Antibody replacements against an archaeal ferredoxin

The target is an archaeal 4Fe-4S ferredoxin, and the sequence used may be just one domain of it. The binding site takes in a short helix, the acidic loops on either side of it, and a neighbouring pair of strands with the turn that joins them.

Target sequence: MELMSTNAKGKNIKGKKLLLYGSCLDENPQYLGGFEDYTKLSFCPEKEHINMAFYKLIAMMSVAEELVVITTDGSPHCVQMHYIAEDVLKYSERKFPLRHFVVQNGKMVEVSAEDVKLSRYLSKIKKLRGST

The starting binder is an antibody Fv: VH: EVQLVESGGGLVQPGGSLRLSCAASGFTFSGLNMHWVRQAPGKGLEWVAYISSSGRYIYYADSVKGRFTISADTSKNTAYLQMNSLRAEDTAVYYCARFTYWDPDTEEYYYSLAYWGQGTLVTVSS VL: DIQMTQSPSSLSASVGDRVTITCRASQSIFNFLAWYQQKPGKAPKLLIYSASKLQSGVPSRFSGSRSGTDFTLTISSLQPEDFATYYCQQFFNYPLTFGQGTKVEIK

Predicted complex (target, then binder):
Amino acid sequence: MELMSTNAKGKNIKGKKLLLYGSCLDENPQYLGGFEDYTKLSFCPEKEHINMAFYKLIAMMSVAEELVVITTDGSPHCVQMHYIAEDVLKYSERKFPLRHFVVQNGKMVEVSAEDVKLSRYLSKIKKLRGST
Amino acid sequence: EVQLVESGGGLVQPGGSLRLSCAASGFTFSGLNMHWVRQAPGKGLEWVAYISSSGRYIYYADSVKGRFTISADTSKNTAYLQMNSLRAEDTAVYYCARFTYWDPDTEEYYYSLAYWGQGTLVTVSS
Amino acid sequence: DIQMTQSPSSLSASVGDRVTITCRASQSIFNFLAWYQQKPGKAPKLLIYSASKLQSGVPSRFSGSRSGTDFTLTISSLQPEDFATYYCQQFFNYPLTFGQGTKVEIK
Repeated sequence: MELMSTNAKGKNIKGKKLLLYGSCLDENPQYLGGFEDYTKLSFCPEKEHINMAFYKLIAMMSVAEELVVITTDGSPHCVQMHYIAEDVLKYSERKFPLRHFVVQNGKMVEVSAEDVKLSRYLSKIKKLRGST
Repeated sequence: EVQLVESGGGLVQPGGSLRLSCAASGFTFSGLNMHWVRQAPGKGLEWVAYISSSGRYIYYADSVKGRFTISADTSKNTAYLQMNSLRAEDTAVYYCARFTYWDPDTEEYYYSLAYWGQGTLVTVSS
Repeated sequence: DIQMTQSPSSLSASVGDRVTITCRASQSIFNFLAWYQQKPGKAPKLLIYSASKLQSGVPSRFSGSRSGTDFTLTISSLQPEDFATYYCQQFFNYPLTFGQGTKVEIK
């Protein structure tokens, strides 16, 4: 179901585990298969503003149990989905489990909140590549 | 009625080529993602190749990389496997299979190879 | 690549027996595992998806479970139509890989 057309406090959200994914994964649906107990919410950051997704997720996470985010790695639009999910956790009155996955070269990789944070800082990435 | 039908199998000499086709019909969901899976006589299943609905994502088993090419023609609802430089170890029944994400008829998610064709035999022999 | 080690390679059983087949992944694959049944001369048929979810139209005597990287297919009371070869398959990473298969034969 699409994130932006879903009732934030409806029966598919309240008390449920949520999987937010970049809509480009509709072409590789296997990456959703290990999350069959999750409500699947698609979002296309090229079609919708990321700030609208933030507000929708704030409302959803007031009543949902946890959030998993899956995107295609290397997409400058999709990486923002991970950023707003971390902001949703930061600004939510309820704290909830949040996990991040990226797909690269046909491989699913779990990444940490610290990995997501680090990806926002090019100078820190430069230091890591050059440091010992 | 949902159906996958393979064709194009046959006998070919080592170093030869064949093109397999997989015609899809009766599906109510969009896109033409397709997998090829093969089974050598008396052996287990081996995944061979995948193409996504847009053709943007293509993956191959190491045993066929550089020799096999998967493609699709959405106007004909057909996927293809072009097999070049065939070897004796490529002898197998070749199945096409479709990964079903969402089935609008059952209103359920499946996340696996839910639909399979009947298979077409490829024999690579001198 | 993710290796799927399936055991046993074959077993003999009688109608009514409880049958257990195991599959081990070489790394964590979470619930990205399916079980298939194949009868001679036929294409594989999906039984279990997402490690434990029963495919529509599959009898309830089939079940799947996961413990870490170990996956189990159980047939609670074997029926005559269940004599076949069974395969596990991971769909976590490309290349997708199958177990070697387990042939269930009539004792």

Residues are numbered sequentially along each chain, without an antibody numbering scheme. All structures here are predictions, and every outcome is computed from them rather than measured.

At the start, the heavy-chain CDR-H2 loop surrounds target E27 and N28. The light chain covers the target's Q30 to D37 stretch, with its CDR-L3 loop running alongside target G106 to M108. Each candidate is built on the incumbent, meaning the best design so far, and compared with it.

The first candidate carries light-chain N93D, and it ranks far worse. In CDR-L3, N93 rests against target K107 and hydrogen bonds to the backbone of M108. With aspartate there, the complex cannot be predicted reliably. An acid next to a lysine might look attractive, but aspartate lacks the amide NH2 that lets asparagine donate a hydrogen bond, which may be what this spot needs. The starting design remains the incumbent.

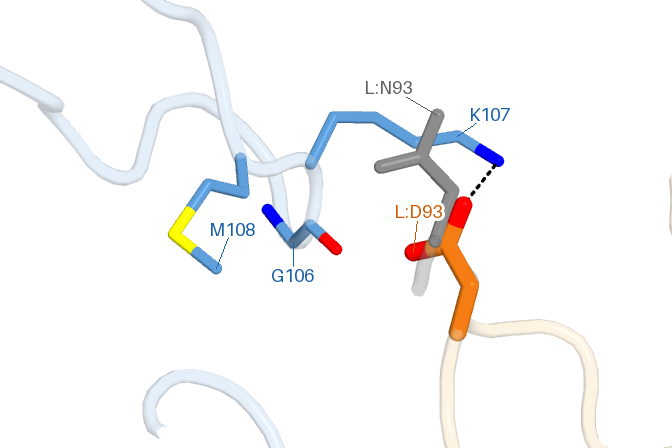
Light-chain N93D beside target G106, K107 and M108, with the old side chain in gray, the new one in orange and target residues in blue. The close-ups each come from a single predicted structure, whose polar contacts are dashed; the text follows the consensus of the predictions, so the two can differ.

With heavy-chain N33D, in CDR-H1, the modelled interaction gets stronger. Neither side chain keeps a consistent contact with the target, and the only other change is that heavy-chain Y50 loses its hydrogen bond to the backbone of target E27. The contacts do not explain the gain. N33D is carried forward.

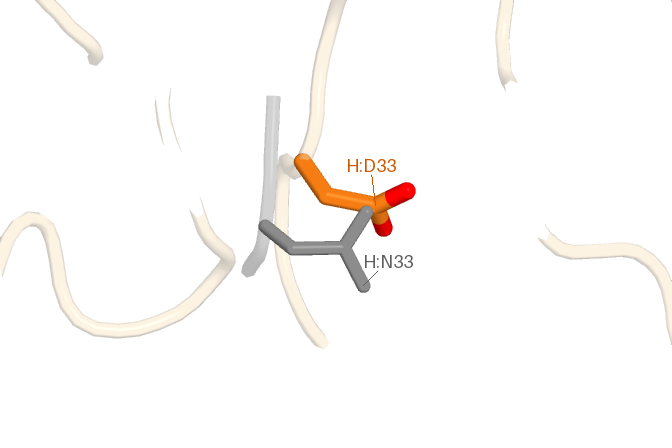
Heavy-chain N33D, with no target residue near enough to be drawn.

Heavy-chain E108N, in CDR-H3, leaves the ranking about where it was. The glutamate lies near target E36, another negative charge, while the neutral asparagine only grazes E36 and K40. Any repulsion relieved here seems too small to matter, and the replacement is not kept.

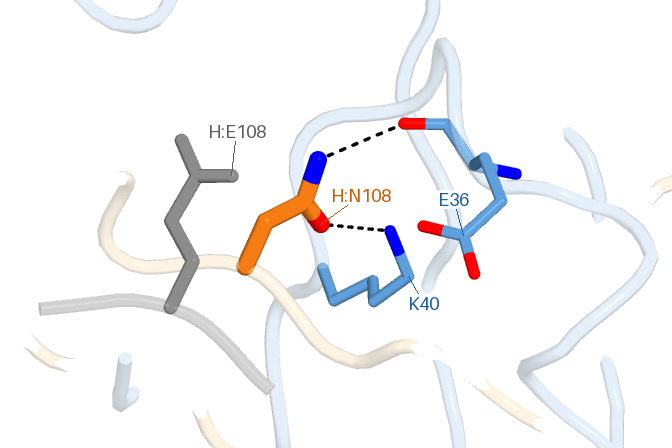
Heavy-chain E108N near target E36 and K40.

Next comes light-chain F92M, and the predicted effect is positive. This CDR-L3 position lies against target M108 both before and after the replacement. A flexible methionine may fit that nonpolar neighbour more comfortably than a rigid ring does. Across the interface, heavy-chain S52 also gains hydrogen bonding to target E27, so the benefit need not be purely local. F92M joins N33D in the incumbent.

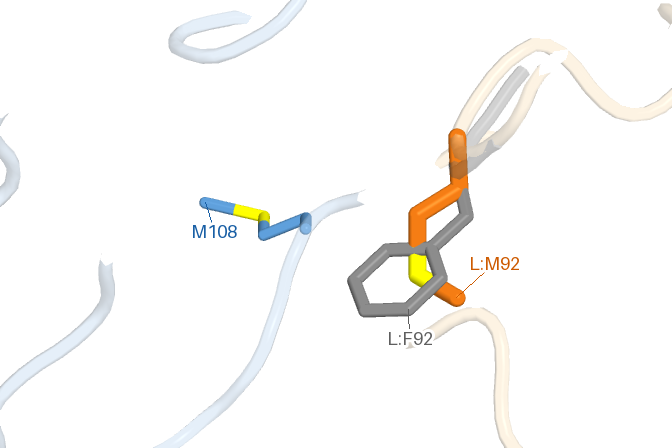
Light-chain F92M next to target M108.

Heavy-chain Y57S makes no appreciable difference to the modelled interaction. In CDR-H2, the tyrosine leans on target E27 and N28, whereas the serine hydrogen bonds to the same residues. This polar patch appears to accept either arrangement, with new bonds perhaps offsetting the lost ring surface. The incumbent keeps its tyrosine.

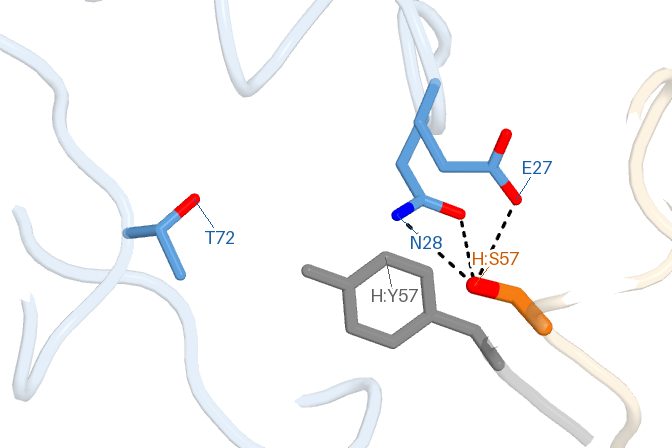
Heavy-chain Y57S with target E27, N28 and T72.

A candidate combining light-chain Y49N and N93Y is expected to be a much weaker binder. Y49, a framework residue, has no persistent target contact at this stage, while N93 holds its contacts with target K107 and the M108 backbone. The variant gives no trustworthy binding arrangement to inspect. Losing the asparagine is a plausible cause, given the N93D result, but Y49N could contribute as well. Both are dropped.

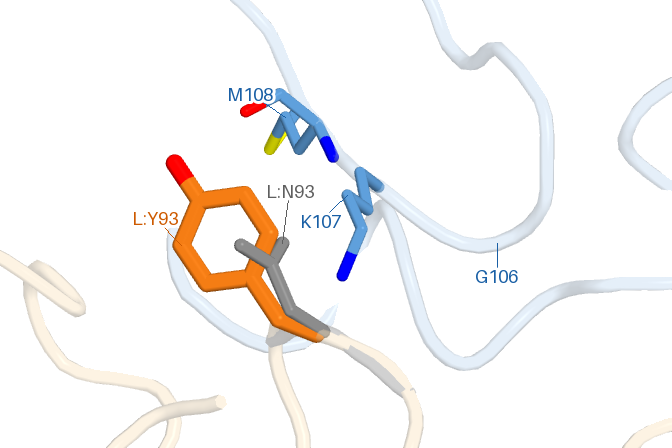
Light-chain N93Y near target G106, K107 and M108, with the variant superimposed on the earlier design's pose.

Under light-chain F32D, the modelled interface deteriorates sharply. This CDR-L1 phenylalanine nestles among target Y31, G33, G34, F35 and M108, and with aspartate the prediction no longer settles on a dependable complex. Glycines leave the backbone open for a flat ring to lie against, and the other neighbours are largely hydrophobic. A small charged group would probably leave that space unfilled while paying to shed its water. F32 stays.

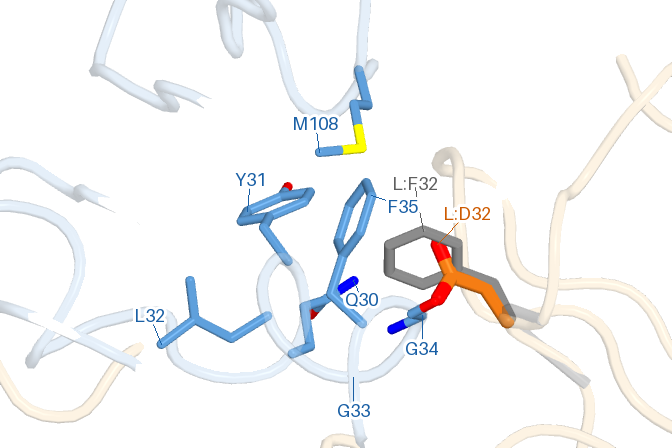
Light-chain F32D amid target Q30 to F35 and M108, with the variant superimposed on the earlier design's pose.

Light-chain N93E together with Y94Q ranks far below the incumbent. Besides the N93 contacts, the pair puts at risk those of Y94, which lies against target Q30 and G106, hydrogen bonds to Q30, and uses its backbone to bond with G106 and K107. The variant's placement is too uncertain to say which survive. The blame cannot be divided, although glutamate, like aspartate, cannot stand in for an amide donor. Neither replacement is kept.

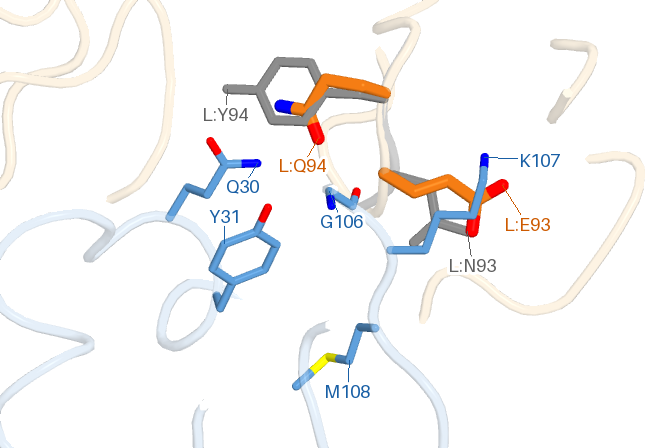
Light-chain N93E and Y94Q by target Q30, Y31 and G106 to M108, with the variant superimposed on the earlier design's pose.

For light-chain S50H, in CDR-L2, the predicted effect is strongly negative. Serine hydrogen bonds to the backbone of target G33. Histidine keeps such a bond and also presses against G33 and E36, but light-chain F91 loses its contact with G33 and heavy-chain S52 loses a hydrogen bond to E27. The larger ring may be wedging the partners out of their preferred fit, so extra local contact can come at a cost elsewhere. The serine is retained.

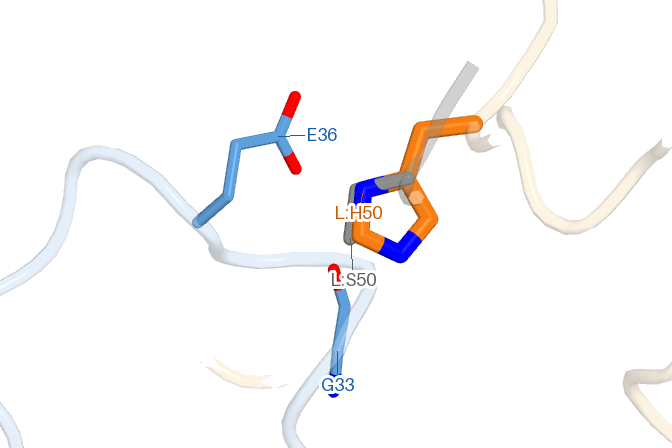
Light-chain S50H beside target G33 and E36.

Pairing heavy-chain E108N with light-chain Y94F gives a candidate that ranks level with the incumbent. Heavy-chain position 108 goes from no lasting contact to brushing target E36, Y38 and K40. Phenylalanine gives up the tyrosine's hydrogen bond to target Q30, yet preserves the ring contacts and the backbone bonds to G106 and K107. Nearby, light-chain Y49 comes against target E36 as light-chain K53 leaves it, and light-chain F91 loses a backbone bond to Q30. These shifts appear to balance, and the pair is not adopted.

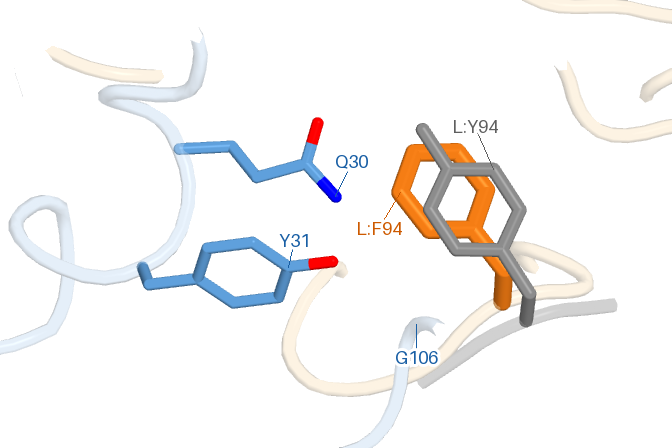
Light-chain Y94F with target Q30, Y31 and G106.

When heavy-chain S52G accompanies light-chain Y94F, the modelled interaction gets much weaker. S52 sits against target E27 and hydrogen bonds to it, whereas glycine hardly reaches it, although heavy-chain S54 picks up contact there. F94 now also touches target Y31, but lacks both the Q30 hydrogen bond and the backbone bond to K107. Since the previous candidate tolerates Y94F, suspicion falls on S52G, which removes a hydroxyl and may loosen CDR-H2. The incumbent stands.

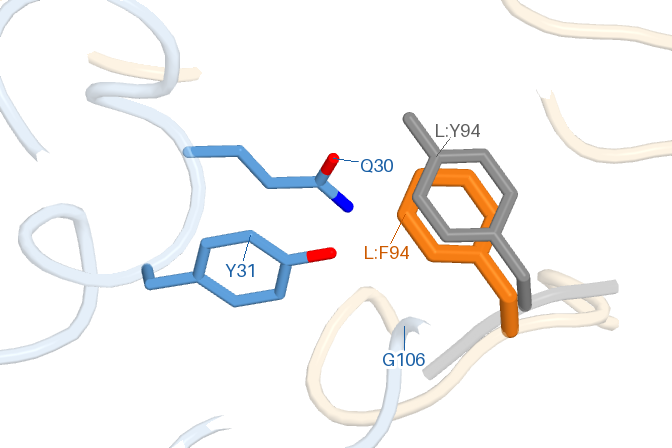
Light-chain Y94F in this candidate, shown with target Q30, Y31 and G106.

On its own, light-chain Y94F has an essentially neutral predicted effect. The hydrogen bond to target Q30 goes, while the ring contacts and backbone bonds remain. Heavy-chain Y111 trades target Q30 for K40, and light-chain Y49 again meets E36. The tyrosine's hydroxyl therefore looks dispensable, which points more firmly to S52G as the trouble in the preceding pair. With nothing gained, Y94 stays.

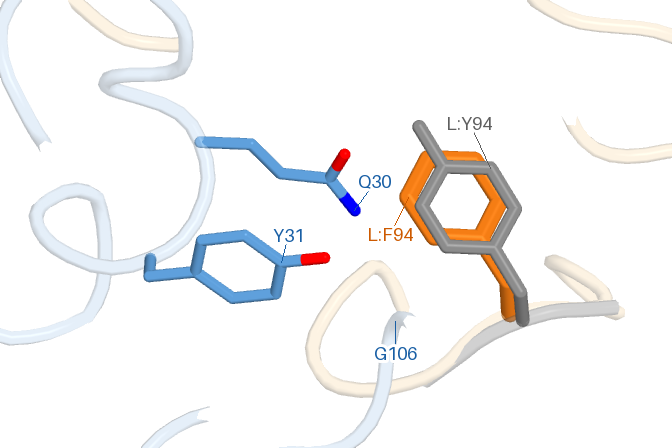
Light-chain Y94F as a single replacement, near target Q30, Y31 and G106.

Light-chain F30R, in CDR-L1, produces a candidate that ranks much worse. The phenylalanine lies across target R99 and F101. Arginine contacts F35 instead and brings its positive charge close to that of R99. Heavy-chain S52 also loses a hydrogen bond to E27, and the salt bridge between light-chain K53 and target D37 breaks. Repulsion from R99, along with the lost F101 contact, is a reasonable explanation. The replacement is discarded.

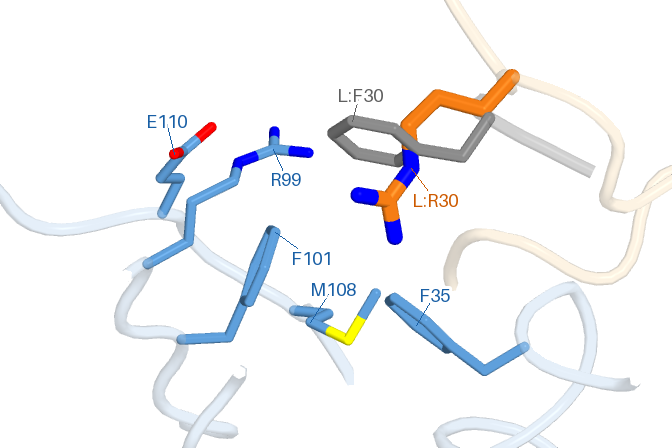
Light-chain F30R among target F35, R99, F101, M108 and E110.

With heavy-chain E108N and light-chain F30E together, the modelled interface improves. The asparagine only skims target E36, where the glutamate had no stable contact. Light-chain E30 keeps the old ring's contact with target F101 and forms a salt bridge with R99, despite also lying near the negative E110. F30E is not tested alone, but E108N is neutral in its earlier appearances, so the new charge pair is the likelier source of the gain. That reading also fits the arginine result at this position. Both replacements enter the incumbent.

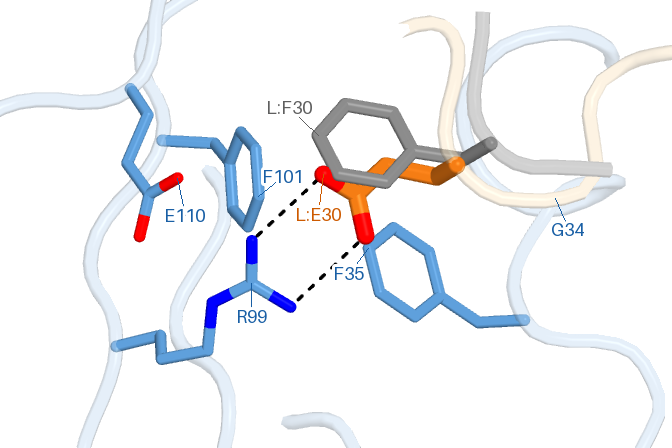
Light-chain F30E with target G34, F35, R99, F101 and E110.

The candidate with light-chain Y49R is expected to be a stronger binder. In the current incumbent, this framework tyrosine rests against target E36. Arginine maintains that contact and adds a salt bridge, and heavy-chain Y110 also comes into contact with E36. A long, positive side chain seems well matched to this acidic loop, even from outside the CDRs. Y49R is kept.

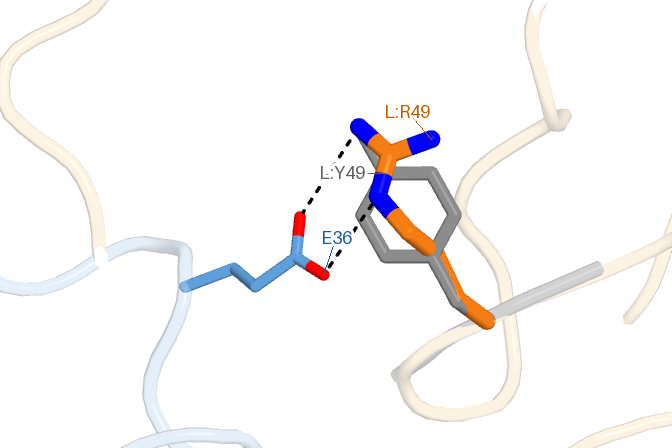
Light-chain Y49R next to target E36.

That candidate is the best overall. It carries heavy-chain N33D and E108N plus light-chain F30E, Y49R and F92M, ranks far better than the starting design, and has a confidently predicted interface.

Final sequences: VH: EVQLVESGGGLVQPGGSLRLSCAASGFTFSGLDMHWVRQAPGKGLEWVAYISSSGRYIYYADSVKGRFTISADTSKNTAYLQMNSLRAEDTAVYYCARFTYWDPDTENYYYSLAYWGQGTLVTVSS VL: DIQMTQSPSSLSASVGDRVTITCRASQSIENFLAWYQQKPGKAPKLLIRSASKLQSGVPSRFSGSRSGTDFTLTISSLQPEDFATYYCQQFMNYPLTFGQGTKVEIK

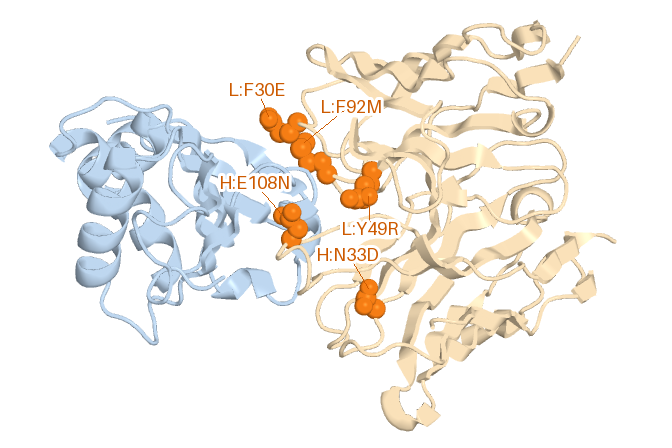
The whole final complex, with the target in pale blue, the binder in pale orange and side chains that differ from the start as orange spheres.

For this target, the predictions favor a nonpolar core with matched charges around it. In the core, light-chain F32 supplies a ring for the patch formed by target Y31, G33 to F35 and M108, and light-chain M92 suits M108. Light-chain position 93 does best as asparagine, bonded to the M108 backbone, while position 94 accepts tyrosine or phenylalanine against Q30 and G106. Around the edge, the models prefer an acid at light-chain 30 facing target R99, and bases at light-chain 49 and 53 facing E36 and D37. Target E27 is held by heavy-chain S54 and R56, with tyrosine or serine acceptable at heavy-chain 57. Heavy-chain D33 is favored for reasons the contacts leave open.

The predictions argue against an acid at light-chain 32 or 93, a positive charge facing target R99, and a bulky replacement for light-chain S50 beside target G33. Glycine at heavy-chain 52 is probably best avoided too, although that serine is not among the final model's direct contacts.